Q: The target is a putative bacterial acetyltransferase, with this sequence: MKFSKYNEFDRLEIEALFTRTFSDSEGEPEGKLIGHLVHKLMNGSKTDDIFGFIAAEQGQIVGCIFFTRLSFGSPIKAFMLSPVAIETDHQGKGIGQKLINIGIKRLRELGVEFIFTYGDPNYYSKVGFEHVAQEVAEAPFKLAHPEGWLGQSLDGGSLELPLGQACCVEAFNDPQYW

The starting design is a 76-residue minibinder: QEREKGGSPLLADVFAADPSGASAPWYRLYLDFFRANPGSERARAKLEAARRNLRRYAGDDPEKQEVLREVEEELS

Modelled complex:
């Protein structure tokens, strides 16, 4: 298993991975939705606003994660982990957790202060995420499930001061994702 | 597409990373989403996928088995 940053020449394989994997896990309409989201992320985001990481086995991409910038109207460096896909046949082996930890290490090296995600607390607590109240860091849109709004500090601090409301990259700027 | 009632439950869905690691409350969000949107093809497809994952991964977890029972009833 080989872990690396995503390459722009892998974009079609990555889009297919997300489409296929979310179709398997969430149904075909969701697979189409997320495949299109990933297309928009990779083709429409500024270089410094997106970081992608891949897991490959024998030259085939079997996992991919993205971090995209969250802006709080201050010089705070923050990113959101989303989306996450591991090939259906490679799930349940800790590959997703390893990818996330590799991404976290890289973002920490780049001086990123906070990361967030919107998902199952049971899964994401295993890679250092914990619940964040909206008063501390408000999501870009009203959340259907605020219990899944999670975050962590990458510089050894804690989320103590209110950050305000996040602004996401354009690809995520749609209430249907929140 | 028009926004569905109650919003989609997930941006960073654990199901696409590790469905065996998903929690019972998180599976219940798919049931709640379907109940709020009974005519939605997307909501039904997500519930059918949740049923498949629960059948495969719930094991003897009583909370997951209760969600599965409700999901089976809704899709029957």
């Amino acid at each position: 298993m080989k872990f690396s940053k995503y390459n722009e020449f892998d974009r079609l394989e990555i889009e297919a991975l997300f489409t296929r994997t979310f179709s398997d896990s969430e149904g075909e309409p969701e697979g189409k939705l997320i495949g299109h989201l990933v297309h928009k992320l990779m083709n429409g985001s500024k270089t410094d606003d997106i970081f992608g990481f891949i897991a490959a086995e024998q030259g085939q991409i079997v996992g991919c994660i993205f971090f995209t910038r969250l802006s709080f109207g201050s010089p705070i460096k923050a990113f959101m982990l989303s989306p996450v896909a591991i090939e259906t046949d490679h799930q349940g082996k800790g590959i997703g957790q390893k990818l996330i930890n590799i991404g976290i290490k890289r973002l920490r090296e780049l001086g990123v202060e906070f990361i967030f995600t919107y998902g199952d607390p049971n899964y994401y607590s295993k890679v250092g995420f914990e619940h964040v109240a909206q008063e501390v860091a408000e999501a870009p849109f009203k959340l259907a499930h605020p219990e899944g709004w999670l975050g962590q500090s990458l510089d050894g601090g804690s989320l103590e001061l209110p950050l305000g409301q996040a602004c996401c990259v354009e690809a995520f700027n749609d209430p249907q994702y929140w | 597409q028009e926004r569905e009632k109650g919003g989609s439950p997930l941006l960073a869905d654990v199901f696409a990373a590790d469905p065996s690691g998903a929690s019972a409350p998180w599976y219940r969000l798919y049931l709640d989403f379907f109940r709020a949107n009974p005519g939605s093809e997307r909501a039904r497809a997500k519930l059918e996928a949740a049923r498949r994952n629960l059948r495969r991964y719930a094991g003897d977890d009583p909370e997951k088995q209760e969600v599965l029972r409700e999901v089976e009833e809704e899709l029957s």

Where does it sit?

A: The target site includes a helical stretch around Phe22 and Glu30, a strand around Val84, the segment from Tyr118 to Tyr124, and the aromatic residues Phe172, Tyr177 and Trp178. All structures, and all gains or losses in binding, are computed rather than measured. Each mutant is compared with the baseline, the best design so far.

Q: What does F15L do to the binder?

A: Phe15, in helix 1, only grazes target Ser25, Glu26 and Gln91. The substitution is predicted to be tolerated, but a tie leaves the baseline unchanged. Leucine makes the same faint contacts, so the ring seems dispensable.

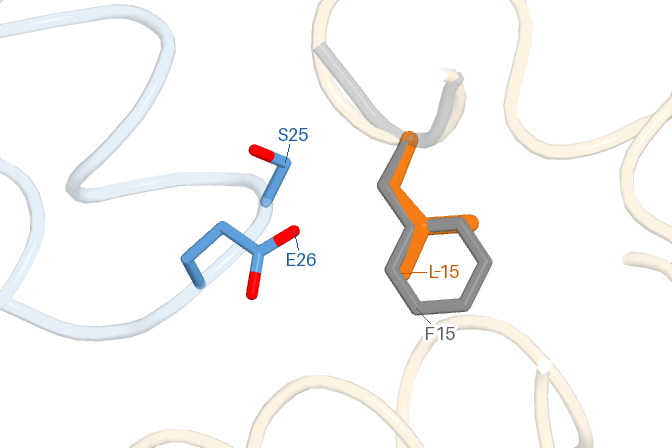
F15L near target Ser25 and Glu26, with the old side chain gray, the new one orange and target residues blue. These views use one predicted model apiece and draw its polar contacts as dashes; the description keeps to bonds found in a majority of the models.

Q: What about L11F?

A: Leu11, in helix 1, rests against target Tyr118, Phe172, Tyr177 and Trp178. Predicted affinity holds steady. Phenylalanine keeps only the Tyr118 contact, so a hydrophobic side chain may suffice.

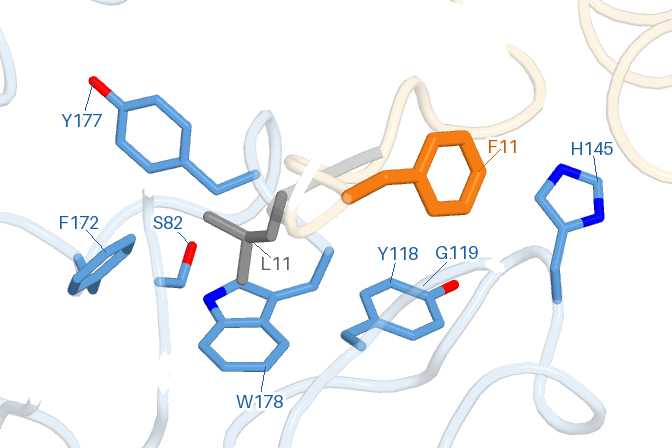
L11F among target Tyr118, Phe172, Tyr177 and Trp178.

Q: And R52M?

A: Arg52, in helix 3, hydrogen-bonds to the backbone of target Asp24. Methionine is predicted to be tolerated. It gives up that bond, which apparently contributes little.

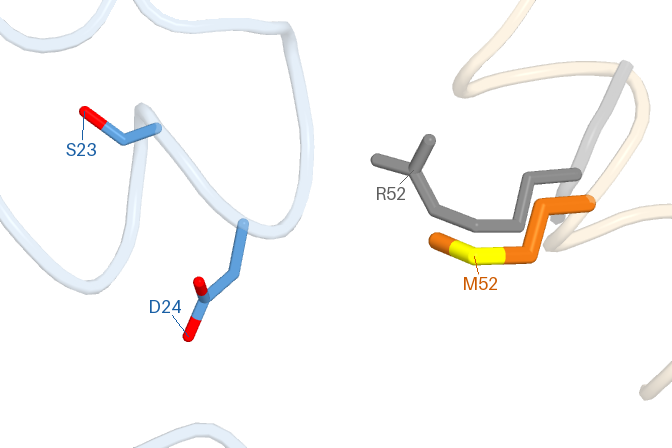
R52M beside target Ser23 and Asp24.

Q: How do G6K and L10K fare together?

A: Loop residue Gly6 skims target Ala144 and His145, while Leu10 skims target Glu26, Glu30 and Tyr177. Predicted affinity falls. Lys6 finds no stable partner, and Lys10 meets target Tyr118. A charge among aromatic rings may be costly, though neither substitution is isolated.

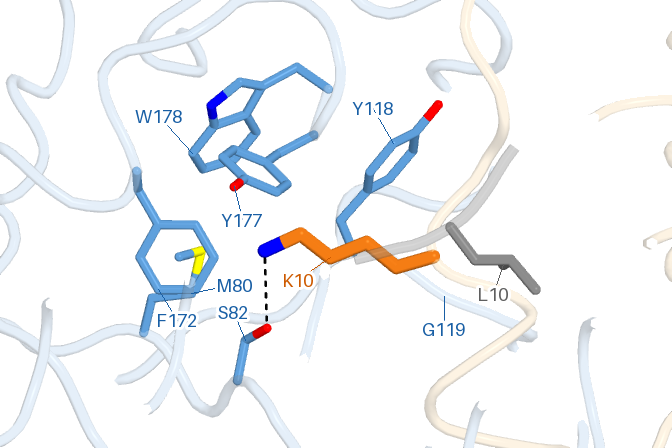
L10K near target Tyr118, Phe172 and Trp178.

Q: What about L11R with P19T?

A: Leu11 lies against the target's aromatic cluster, and loop residue Pro19 against target Gln91. The pair is predicted to be severely damaging. Arg11 bonds to target Gln176's backbone and Thr19 to Gln91, but the binder shifts, and its Ala16 loses a backbone hydrogen bond to target Ile86. Arginine may suit the cluster poorly.

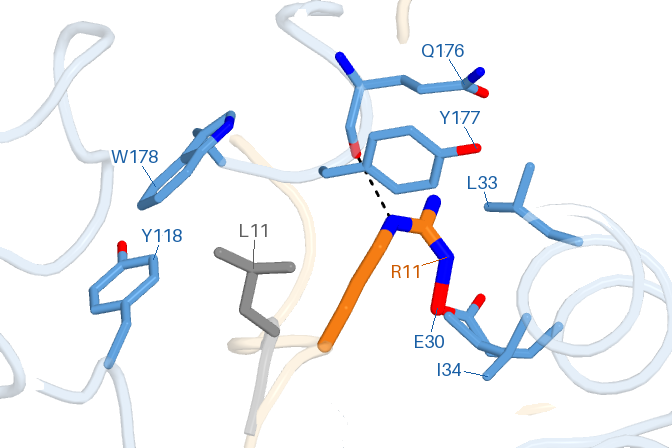
L11R near target Tyr118, Gln176 and Tyr177.

Q: And F15L with Y30L?

A: Phe15 grazes target Glu26, while Tyr30, in helix 2, touches and hydrogen-bonds to it. Predicted affinity is essentially unchanged. Leu30 loses the bond as Leu15 settles against Glu26, possibly compensating.

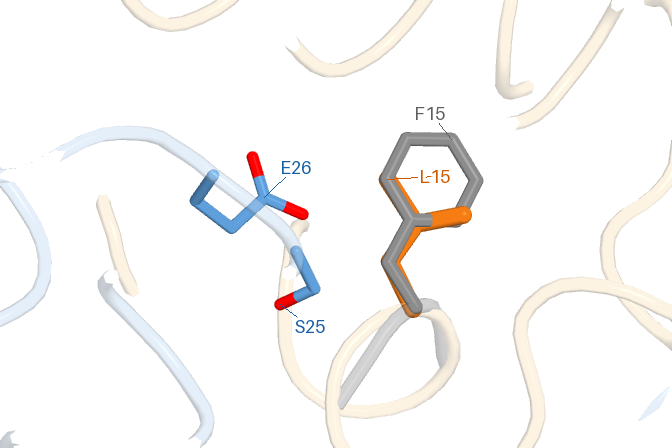
F15L beside target Ser25 and Glu26.

Q: What do A16G and L29D do?

A: Ala16 touches target Phe22, and its backbone bonds to target Ile86 and Gln91. Leu29, in helix 2, leans on target His145. Predicted affinity falls sharply. Gly16 loses those contacts, and Asp29 sits near target Glu147. Both a loosened helix and charge repulsion are plausible causes.

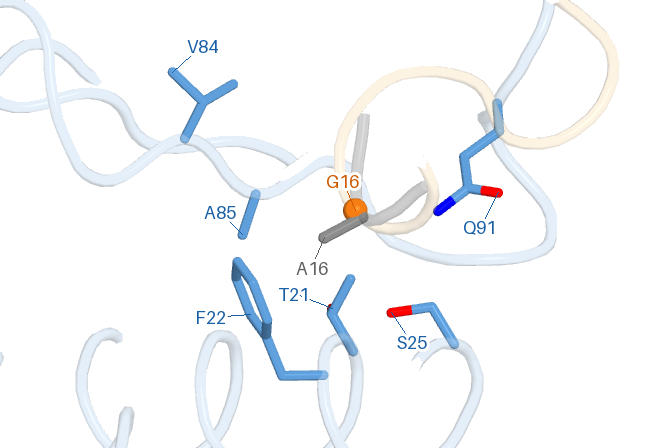
A16G near target Phe22, Val84 and Gln91.

Q: What about G7F?

A: Gly7, in the loop before helix 1, brushes target Ala144. The substitution is predicted to be advantageous and enters the baseline. Phe7 has no persistent target contact to explain this. Neighboring binder Ser8 now touches target Tyr118 and Trp178 and bonds to target Tyr177's backbone, so replacing glycine may favor a useful loop shape.

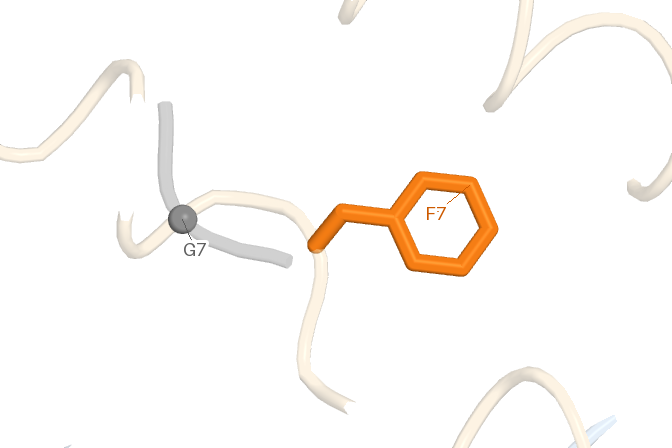
G7F, with the old binder overlaid on the new pose and no target residue close enough to draw.

Q: And A12S with D13S?

A: In helix 1, Ala12 touches target Glu26, while Asp13 contacts target Pro83 and hydrogen-bonds to target Ser82 and Val84. Predicted affinity rises, and both are carried forward. Ser12 adds contact with target Phe22, and Ser13 keeps the bond to Val84's backbone. Keeping that bond without burying a charge may help, but the credit cannot be divided.

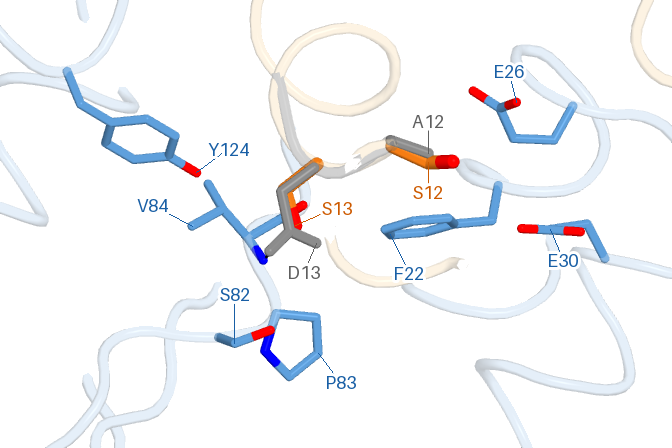
D13S and A12S near target Phe22, Glu26, Ser82 and Val84.

Q: What does W26F do?

A: Tryptophan 26, in helix 2, spans target Gly119, Asp120, Pro121, Glu147 and Gly148. This mutant is predicted to be damaging. Phenylalanine reaches only the first three, suggesting that the larger ring bridges the two segments.

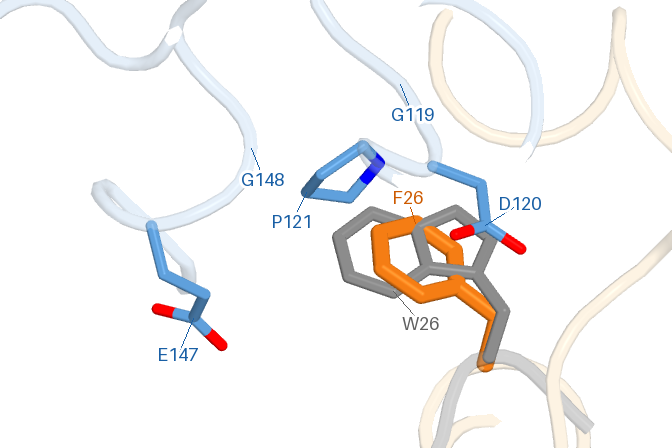
W26F near target Gly119, Asp120, Pro121, Glu147 and Gly148.

Q: How about F15I with R42K?

A: Phe15 makes only glancing contacts, while Arg42, in helix 3, forms a salt bridge with target Glu30. There is a large fall in predicted affinity. Ile15 remains peripheral, and Lys42 loses the bridge. Lysine's shorter reach or isoleucine's branching within a helix could be responsible.

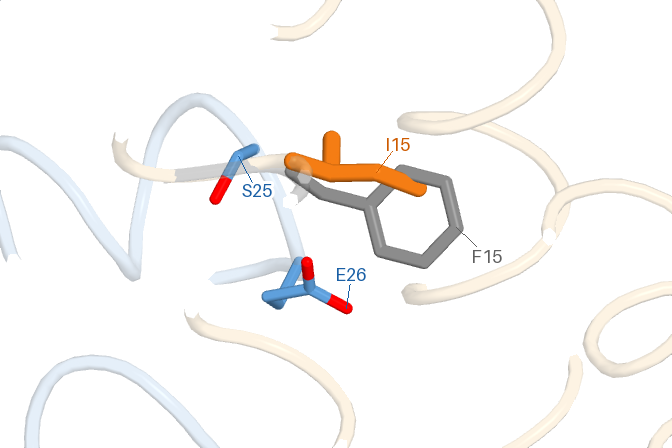
F15I beside target Ser25 and Glu26.

Q: And W26R with N53H?

A: Trp26 bridges its two target segments, and Asn53, in helix 3, brushes target Ser25. The pair is predicted to be very damaging. His53 gains a bond to Ser25's backbone, but Arg26 merely grazes target Asp120. Losing the broad ring probably outweighs that gain.

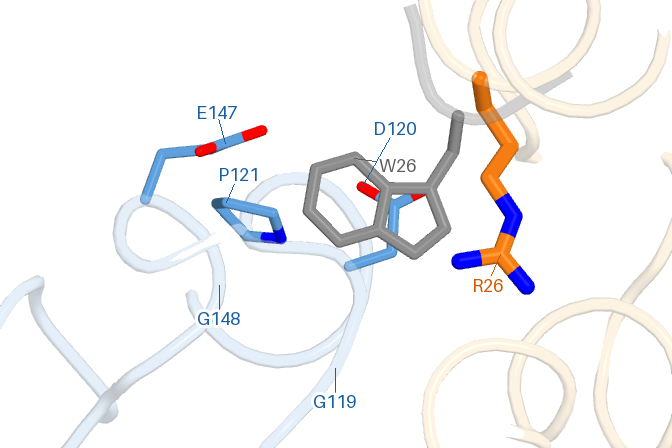
W26R near target Asp120, Pro121 and Glu147.

Q: What about S12G?

A: Ser12 sits against target Phe22 and Glu26. Glycine is predicted to be tolerated, and serine stays in the baseline. Both contacts fade, hinting that position 13 matters more to the earlier gain.

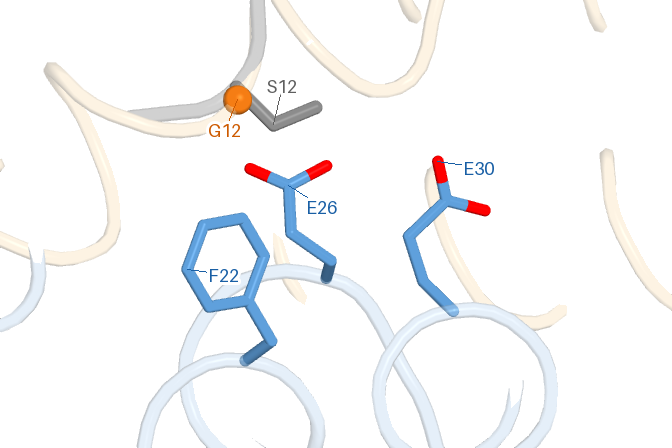
S12G near target Phe22, Glu26 and Glu30.

Q: And S8Y?

A: Ser8 touches target Tyr118 and Trp178 and bonds to target Tyr177's backbone. Predicted affinity falls steeply. Tyrosine contacts target Ala144, Gln176, Tyr177 and Trp178, but loses that bond and the Tyr118 contact. A small polar residue seems to fit better.

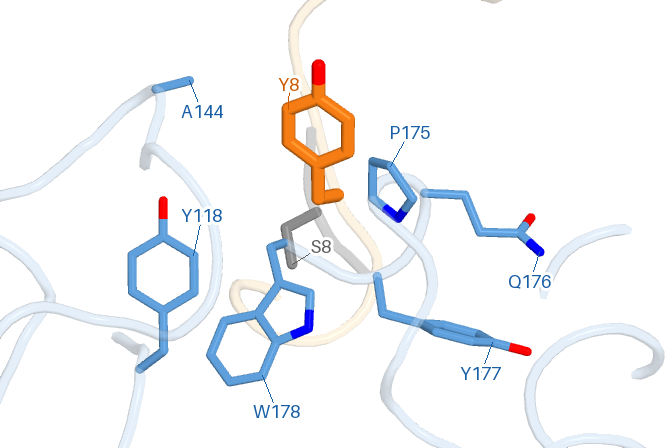
S8Y among target Tyr118, Ala144, Gln176, Tyr177 and Trp178.

Q: What do S12V and S13M do?

A: Ser12 meets target Phe22 and Glu26, and Ser13 bonds to target Val84. Together they are predicted to be highly damaging. Val12 keeps its partners, while Met13 presses on target Phe22, Pro83 and Val84 without the bond. Crowding or an unsatisfied backbone group may be the cost.

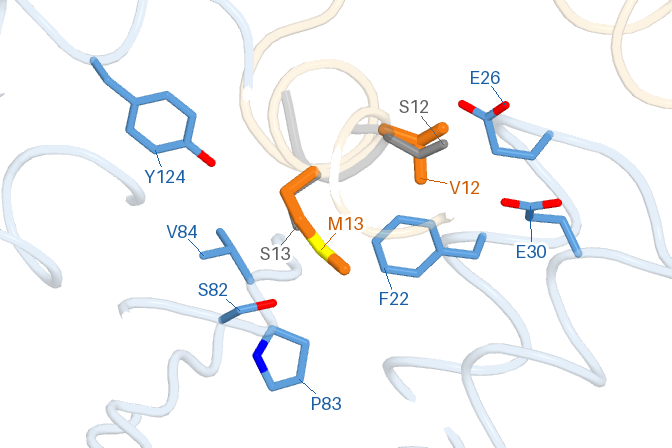
S13M and S12V near target Phe22, Glu26, Pro83 and Val84.

Q: How about S20R with Y30I?

A: Loop residue Ser20 has no lasting target contact, and Tyr30 hydrogen-bonds to target Glu26. Predicted affinity rises, so both join the baseline. Arg20 only brushes target Gly92, and Ile30 only brushes Glu26, against which binder Phe15 now rests. These contacts do not clearly explain the gain.

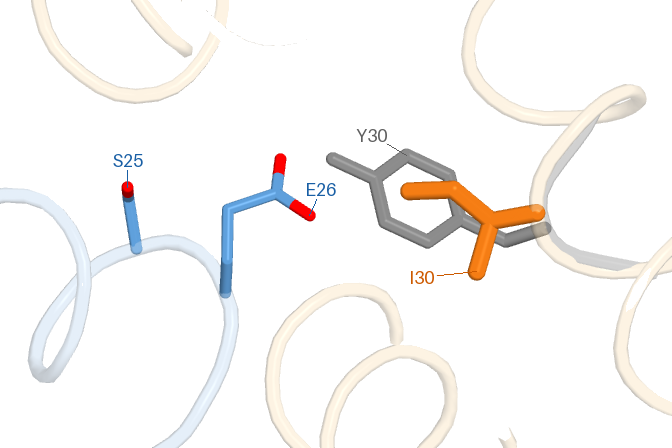
Y30I beside target Ser25 and Glu26.

Q: And S13F with P19T?

A: Ser13 bonds to target Val84's backbone, and Pro19 lies against target Gln91. Predicted affinity falls a long way. Phe13 trades its bond for contact with target Phe22, Ile34, Ser82 and Pro83, while Thr19 bonds to Gln91. Bulk at position 13 is again suspect, although P19T also appears in another badly performing pair.

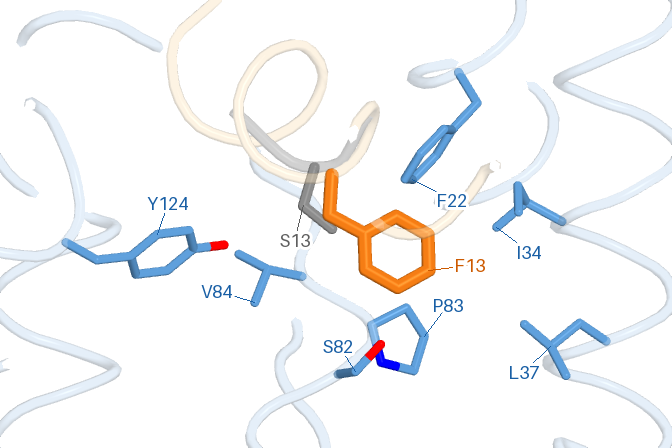
S13F among target Phe22, Ile34, Ser82, Pro83 and Val84.

Q: Which design is best overall?

A: The one carrying G7F, A12S, D13S, S20R and Y30I, which is predicted to bind far better than the start: QEREKGFSPLLSSVFAADPRGASAPWYRLILDFFRANPGSERARAKLEAARRNLRRYAGDDPEKQEVLREVEEELS

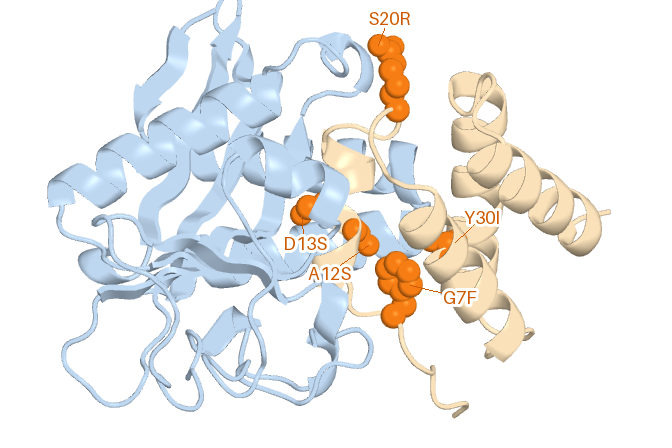
The final complex, with the target pale blue, the binder pale orange and side chains that differ from the start as orange spheres.

Q: What does this target want from a binder?

A: The predictions favor small polar side chains at binder positions 8 and 13, hydrogen-bonded to the backbones of target Tyr177 and Val84. They favor tryptophan at 26, spanning target Pro121 and Gly148. On evidence largely from paired substitutions, they also favor hydrophobic residues at 10 and 11 by the aromatic cluster, alanine at 16 against target Phe22, and arginine at 42 opposite target Glu30.

Phenylalanine is preferred to glycine at binder position 7, probably indirectly, while 12, 15, 30 and 52 allow some variation. The predictions argue against bulk at 8 or 13, a smaller ring or a charge at 26, positive charge at 10 or 11, and an acidic residue near target Glu147.